The binder covers a mostly helical face of the target, where greasy side chains sit among charged and polar ones and a short loop adds a glycine. The target is the twitching motility protein PilT, from Bacteria; the sequence shown may be only one domain of it. The binder is a nanobody of 113 residues. The structures described here are computed, and so are the outcomes: they estimate how good each interface looks, and no experiment stands behind them.

Target sequence: MNGNRYLLDTNAIIALLRGNQQVLQQLQTSEWLGISIISQLEFLSFSGLSENDREVFDQFLERVEVIGLDPSQGDLIELAIQLRQQSRLPLPDVIIAATAMHANAALITADQELQTIQALMVVAFVP

Starting nanobody: DVQLQASGGGSVQAGGSLRLSCVASQNIGGVNYVGWYRQVPGSQRERVALIIGNLYFYAGSVEGRFTISRDNAKNSIYLQMNNLKPEDSAVYYCRAIVDSDYWGQGTQVTVSS

In silico complex, binder last:
Amino acid sequence: MNGNRYLLDTNAIIALLRGNQQVLQQLQTSEWLGISIISQLEFLSFSGLSENDREVFDQFLERVEVIGLDPSQGDLIELAIQLRQQSRLPLPDVIIAATAMHANAALITADQELQTIQALMVVAFVP
Amino acid sequence: DVQLQASGGGSVQAGGSLRLSCVASQNIGGVNYVGWYRQVPGSQRERVALIIGNLYFYAGSVEGRFTISRDNAKNSIYLQMNNLKPEDSAVYYCRAIVDSDYWGQGTQVTVSS
């Protein structure tokens, strides 16, 4: 365990807010929670999003570290480039995975393809 | 097996206050997800207030008026509802996720104008 630091992908955030027990168990031990700004974009752009979901998510954003993508973050950008070159993952997934690696955090995800990335620490859950 | 008993509902005039209580049959001190939901007939249950770990969440319509809290010594979850409005009328359900997803039986809140 990498110091109880977790980055949640978009589906993990949804699962957490809806009470998924596997994701909740990670919260019991967490010392740091983060998300990529890509997950903020994906969550807020989902067409089935209710106003209640949006309101709760906005409050969630105030309580976690949101990691953006900025040209000055050379090591994060290089991780993303390397991962993109070594995989066929969509760019959003590449950025999320690279963000977790950069933050020295385990990625909480239900995405099986992300679970195959050798250098990425993954905590899997069933939605 | 956990049972949740909700109480504290009733009838109140607009602008009034109520305090809902939800008592668990077992110790919930380590439970990381507790909340209050509400439902009017013909609609889906909506989240009113949640405690997830040390994080607190409220529906926008109740923010600043309602406060969720818990007292682990009493195995209880509370919802303090101030400045009640007619649109707050609903059946309120408490929820706790322990080893499974448990729901209280509901308590009716009726706010008259």
């Amino acid at each position: 365990m990498n110091g109880n630091r977790y980055l949640l992908d978009t589906n993990a955030i949804i699962a957490l807010l809806r009470g998924n027990q596997q994701v909740l168990q990670q919260l019991q031990t967490s010392e740091w929670l983060g998300i990529s700004i890509i997950s903020q974009l994906e969550f807020l752009s989902f067409s089935g999003l209710s106003e209640n979901d949006r309101e709760v998510f906005d409050q969630f954003l105030e309580r976690v570290e949101v990691i953006g993508l900025d040209p000055s973050q050379g090591d994060l950008i290089e991780l993303a480039i390397q991962l993109r070159q070594q995989s066929r993952l969509p760019l959003p997934d590449v950025i999320i995975a690279a963000t977790a690696m950069h933050a020295n955090a385990a990625l909480i995800t239900a995405d099986q393809e992300l679970q195959t990335i050798q250098a990425l620490m993954v905590v899997a859950f069933v939605p | 097996d956990v049972q949740l008993q909700a109480s504290g509902g009733g009838s109140v005039q607009a602008g009034g206050s109520l305090r809902l209580s939800c008592v668990a049959s077992q110790n919930i001190g380590g439970v990381n997800y507790v909340g209050w939901y509400r439902q009017v007939p013909g609609s889906q249950r909506e989240r009113v207030a949640l405690i997830i770990g040390n994080l607190y969440f409220y529906a926008g319509s109740v923010e600043g008026r309602f406060t969720i809290s818990r007292d682990n010594a009493k195995n209880s979850i509370y919802l303090q509802m101030n400045n009640l409005k007619p649109e707050d009328s609903a059946v309120y359900y408490c929820r706790a996720i322990v080893d499974s997803d448990y729901w209280g039986q509901g308590t009716q809140v009726t706010v008259s104008s």

Residues are numbered sequentially along each chain shown. In the starting model, CDR1 placed Y33 against the target's L17, R18, G19 and L24, with its side chain hydrogen-bonded to the backbone of L17, while N32 rested on Q28. From CDR2, I52 met L16 and L17, L55 met R63, and F57 lay over L17, V56, Q59 and F60. The framework residue R47 formed a salt bridge with the target's D53 and hydrogen bonds with N52, although it also sat near the like-charged R18. In CDR3, the side chain of R95 hydrogen-bonded to the backbone of R18, and I97 lay against G19 and Q21. Each step below was made on the running best at that point.

Step 1: S100P

S100, in CDR3, made only slight contact with the target's Q21. The swap to proline is expected to reduce affinity, so the start remained the running best. P100 had no lasting contact with the target, and the nearby R95 lost its hydrogen bond to the backbone of R18, despite small gains at N32, R47 and I97. Proline is rigid, and it may have disturbed the loop that positions R95.

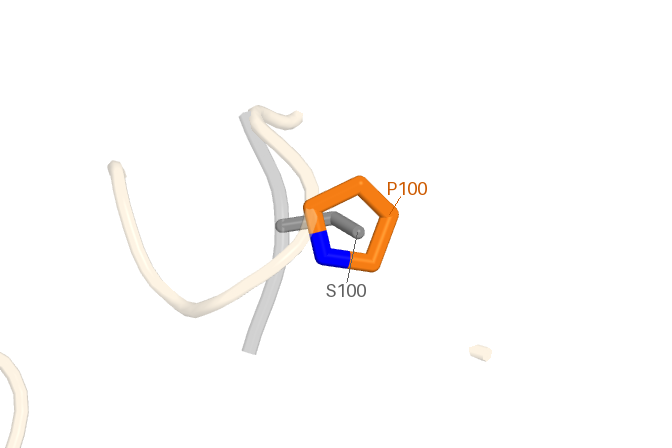
S100P, with the old binder laid onto the new pose: old side chain gray, new one orange, and no target residue (blue in these close-ups) near enough to be drawn. Dashes in these pictures mark polar contacts in a single prediction; the text goes by what most predictions agree on, which may be fewer bonds.

Step 2: I97Y

I97, also in CDR3, lay against the target's G19 and Q21. Putting tyrosine here is expected to reduce affinity by a large margin, and the running best stood. The new side chain could not be placed with confidence, so its contacts are unknown. Tyrosine is larger and more polar than isoleucine, and may simply fit this spot poorly.

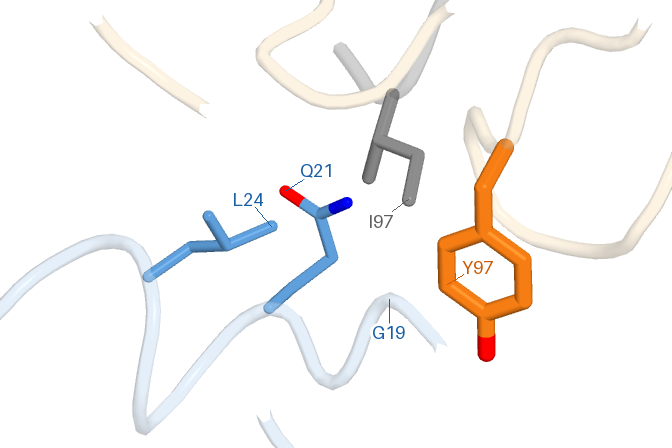
I97Y, shown with the target's G19, Q21 and L24.

Step 3: F57V and R95K

Two swaps came together. F57, in CDR2, covered the target's L17, V56, Q59 and F60; R95, in CDR3, hydrogen-bonded through its side chain to the backbone of R18. The pair is expected to reduce affinity greatly and was not carried forward. Neither new residue settled into a reliable position. Valine is much smaller than phenylalanine and may have left the greasy patch thinly covered, but this step cannot divide the blame between the two swaps.

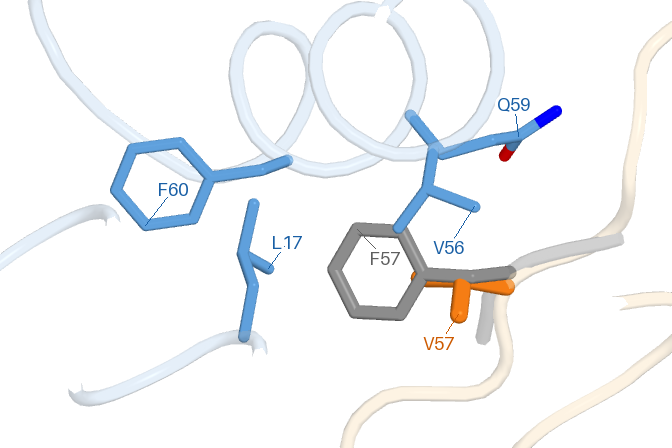
F57V, shown with the target's L17, V56, Q59 and F60.

Step 4: F57H

Here F57 was swapped alone, from the same contacts with L17, V56, Q59 and F60. Histidine, too, is expected to reduce affinity severely, and the running best was kept. The model gave no trustworthy placement for H57. Histidine keeps a ring but is far more polar, which probably suits V56 and F60 badly.

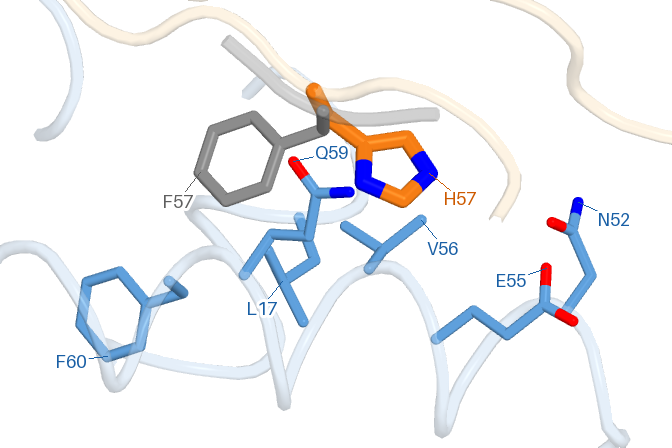
F57H, shown with the target's L17, N52, E55, V56, Q59 and F60.

Step 5: S100N

S100 was swapped again, this time to asparagine, from the same slight contact with the target's Q21. No real change in affinity is expected, and the running best stayed in place. N100 touched Q21 as lightly as serine had. One small polar residue replaced another at the edge of the interface, which may be why little happened.

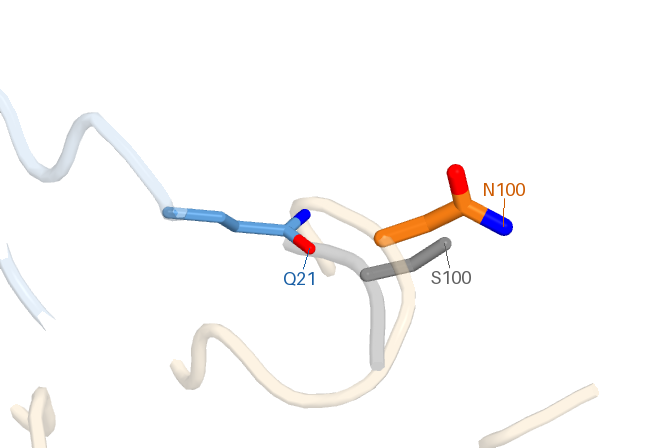
S100N, shown with the target's Q21.

Step 6: R95M

R95 was swapped alone, giving up a side chain that hydrogen-bonded to the backbone of the target's R18. Methionine is expected to reduce affinity, plainly though not drastically, and the swap was dropped. M95 had no dependable position in the model. Its side chain is uncharged and poorly suited to hydrogen bonding, so the link to R18 was probably lost without replacement.

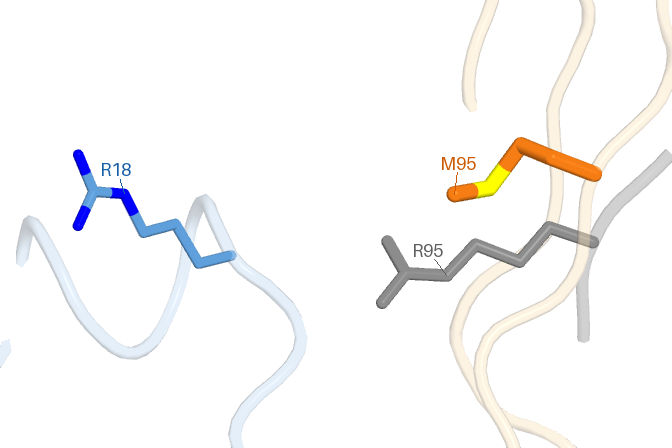
R95M, shown with the target's R18.

Step 7: F57S

The swap put serine at F57, the CDR2 residue over the target's L17, V56, Q59 and F60. Affinity is expected to fall sharply, so the running best did not change. S57 could not be modelled reliably. Serine is both small and polar, and likely offers little to a patch that phenylalanine had covered with a broad greasy surface.

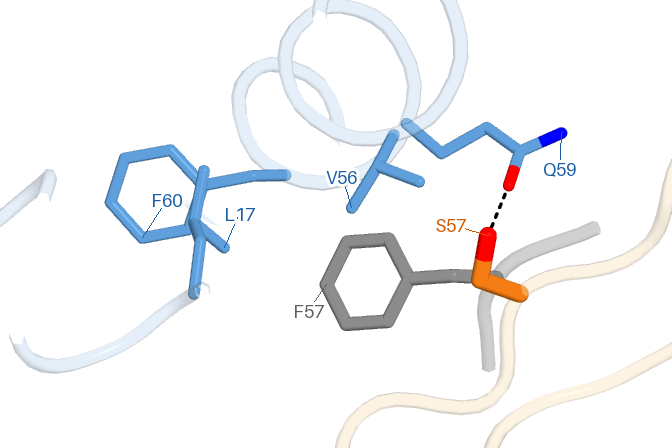
F57S, shown with the target's L17, V56, Q59 and F60.

Step 8: N32H

N32, in CDR1, rested on the target's Q28. Histidine in its place is expected to leave affinity about where it was, and was not carried forward. H32 still lay on Q28 and added a side-chain hydrogen bond to it. The extra bond brought no visible benefit, perhaps because one polar side chain was standing in for another.

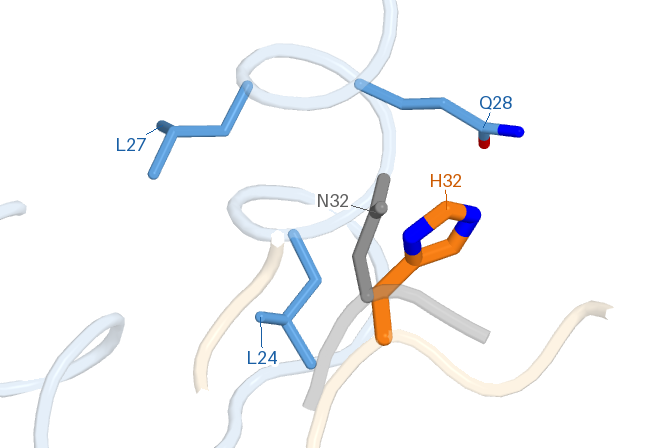
N32H, shown with the target's L24, L27 and Q28.

Step 9: F57L

F57 was swapped once more, again from contacts with the target's L17, V56, Q59 and F60. Leucine is expected to enhance affinity, and the design carrying it became the running best. L57 kept V56, Q59 and F60 but gave up L17. Nearby, R47 gained a side-chain hydrogen bond to the backbone of L17 and contact with V56, and E46 reached N52, while the backbone of Y58 lost its bond to Q59. Leucine is greasy, unlike histidine or serine, and bulkier than valine, which may be the balance this patch favors.

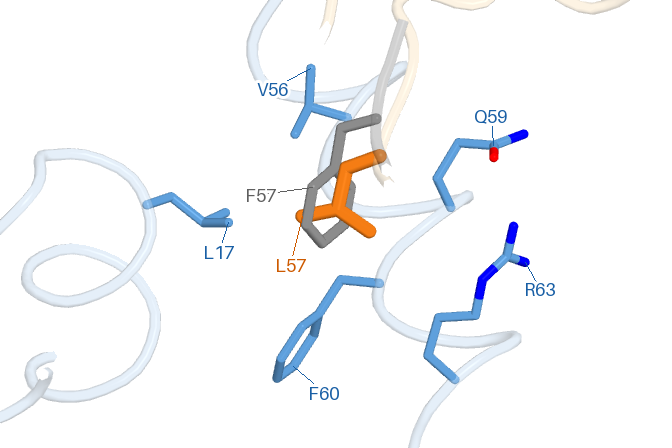
F57L, shown with the target's L17, V56, Q59, F60 and R63.

Step 10: N54F and Y58A

Two CDR2 swaps were made at once. N54 had no lasting contact with the target, and Y58 only brushed E55, V56 and Q59. Together they are expected to enhance affinity, and both were carried forward. F54 settled against S30, E31 and L33, a part of the target the binder had hardly used, while A58 kept light contact with E55 and Q59. L55 also reached L33, and the backbone of S61 bonded to E55, though E63 lost its hydrogen bond to Q59. The new greasy contact with L33 is a plausible source of the gain, but the swaps were not tested apart.

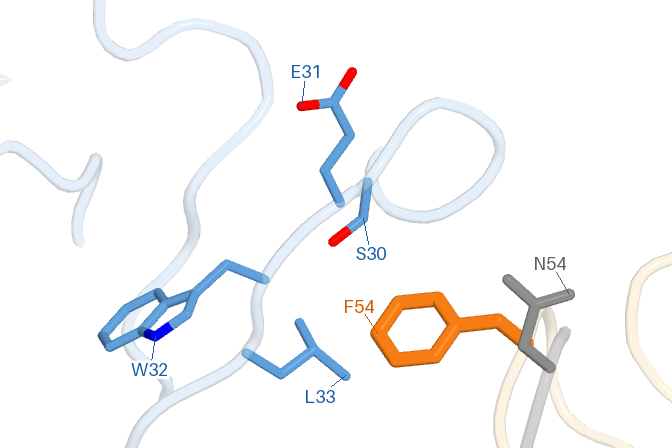
N54F, shown with the target's S30, E31, W32 and L33.

Step 11: L55F and R95W

L55, in CDR2, now lay against the target's L33 and F60, and R95 still hydrogen-bonded to the backbone of R18. Swapping both is expected to reduce affinity by a wide margin, so the running best held. Neither F55 nor W95 was placed with confidence. Tryptophan lacks arginine's charge, as methionine did, which may be part of the trouble; what F55 contributed cannot be told.

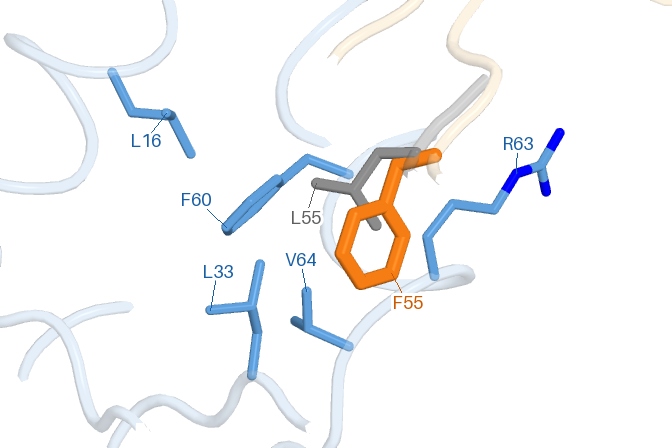
L55F, with the variant laid onto the earlier design's pose, shown with the target's L16, L33, F60, R63 and V64.

Step 12: N32D

In the running best, N32 rested on the target's Q28 and hydrogen-bonded through its side chain to the backbone of L24. With aspartate, affinity is expected to stay much the same, and the swap was set aside. D32 bonded to Q28 instead of L24 and still lay against Q28, while F54 lost its contact with E31. One polar contact seems to have been traded for another.

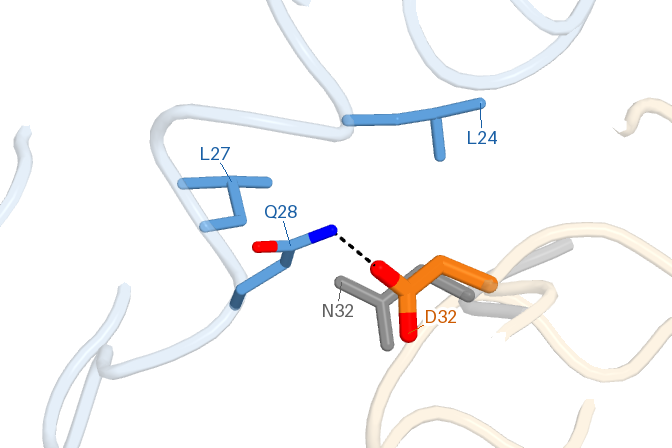
N32D, shown with the target's L24, L27 and Q28.

Step 13: Y33W and F54R

Y33, in CDR1, touched the target's R18, G19 and L24 and hydrogen-bonded to the backbone of L17; F54 lay against S30, E31 and L33. The double swap is expected to reduce affinity heavily and went no further. W33 bonded to the backbone of L16 instead and lost R18. R54 hydrogen-bonded to S30 but gave up E31 and L33. Trading a greasy side chain for a charged one beside L33 may have hurt, though the two swaps cannot be separated.

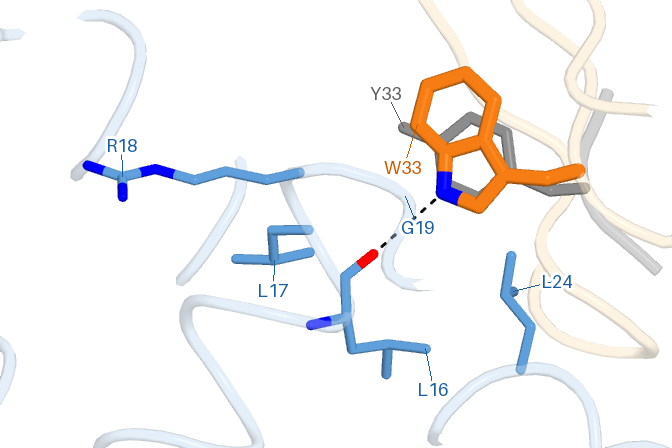
Y33W, shown with the target's L16, L17, R18, G19 and L24.

Step 14: D99S

D99, in CDR3, made only slight contact with the target's Q21. Serine is expected to make next to no difference to affinity, and the running best was left alone. The backbone of S99 gained a hydrogen bond to Q21. The bond did not show in the outcome, and the contacts do not say why.

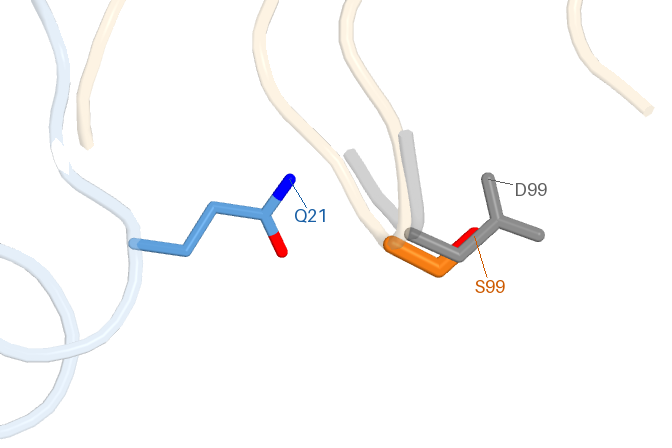
D99S, shown with the target's Q21.

Step 15: V98G

V98, next along CDR3, also touched the target's Q21 only lightly. Glycine is expected to enhance affinity here, and the swap was carried forward. Yet G98 touched Q21 just as lightly, and Y33 lost its contact with R18. Nothing in the contacts explains the gain; glycine's flexibility may have let the loop settle better, but that is a guess.

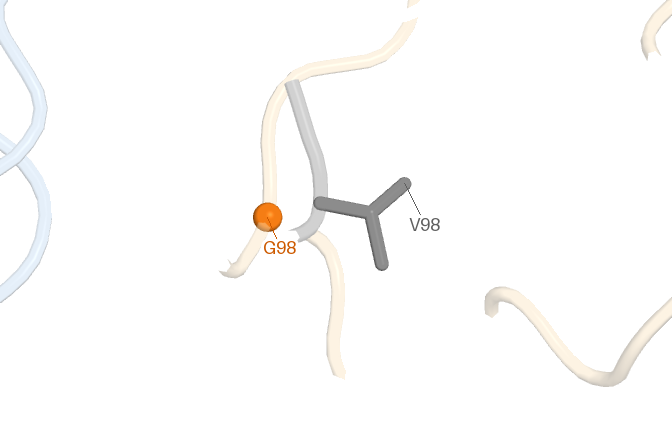
V98G, with no target residue close enough to be drawn.

Step 16: G53L and D99S

G53, in CDR2, had no lasting contact with the target, and D99 still only grazed Q21. The two swaps together are expected to enhance affinity, and the design with both became the running best. L53 lay against L27, S99 touched Q21 lightly, and Y33 regained R18, while N32 lost its bond to the backbone of L24. Since D99S alone had changed little before V98G was in place, the greasy contact between L53 and L27 is the likelier source, though not a proven one.

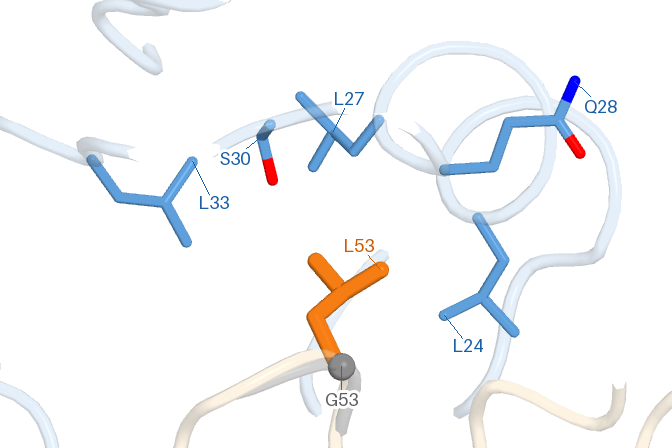
G53L, shown with the target's L24, L27, Q28, S30 and L33.

The overall best design is this last one, carrying G53L, N54F, F57L, Y58A, V98G and D99S. It is expected to bind far more strongly than the start.

Final nanobody: DVQLQASGGGSVQAGGSLRLSCVASQNIGGVNYVGWYRQVPGSQRERVALIILFLYLAAGSVEGRFTISRDNAKNSIYLQMNNLKPEDSAVYYCRAIGSSDYWGQGTQVTVSS

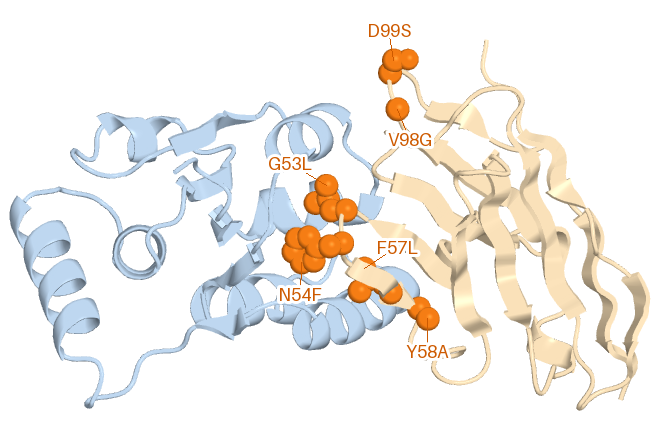
The whole final complex, with the target pale blue, the binder pale orange, and the side chains that differ from the start as orange spheres.

What this target wants from a binder

The predictions favor a greasy CDR2. Position 57 is the best tested: leucine, over the target's Q59, F60 and R63 in the final model, was preferred to phenylalanine, while histidine and serine did badly, as did valine alongside R95K. Leucine at 53, against L27, and phenylalanine at 54, against E31, W32 and L33, also look favorable, though each arrived with another swap. Arginine at 54 fared badly in a pair. I52 and L55 fill greasy roles too, but I52 was never varied and L55 only in a pair.

In CDR3, the predictions favor keeping arginine at 95, where its side chain bonds to the backbone of R18; every replacement tried did worse, though only methionine was tested alone. They favor isoleucine over tyrosine at 97, glycine over valine at 98, and no proline at 100. In CDR1, position 32 tolerates asparagine, histidine or aspartate, and Y33 is best kept until tryptophan has been tried alone. The framework residue R47, paired with D53, was never varied, so its value is inferred from contacts only.

Above all, an added hydrogen bond was a poor guide: at positions 32 and 99 one appeared with no expected gain. Greasy side chains of the right size, set against the target's greasy patches, were the more promising direction.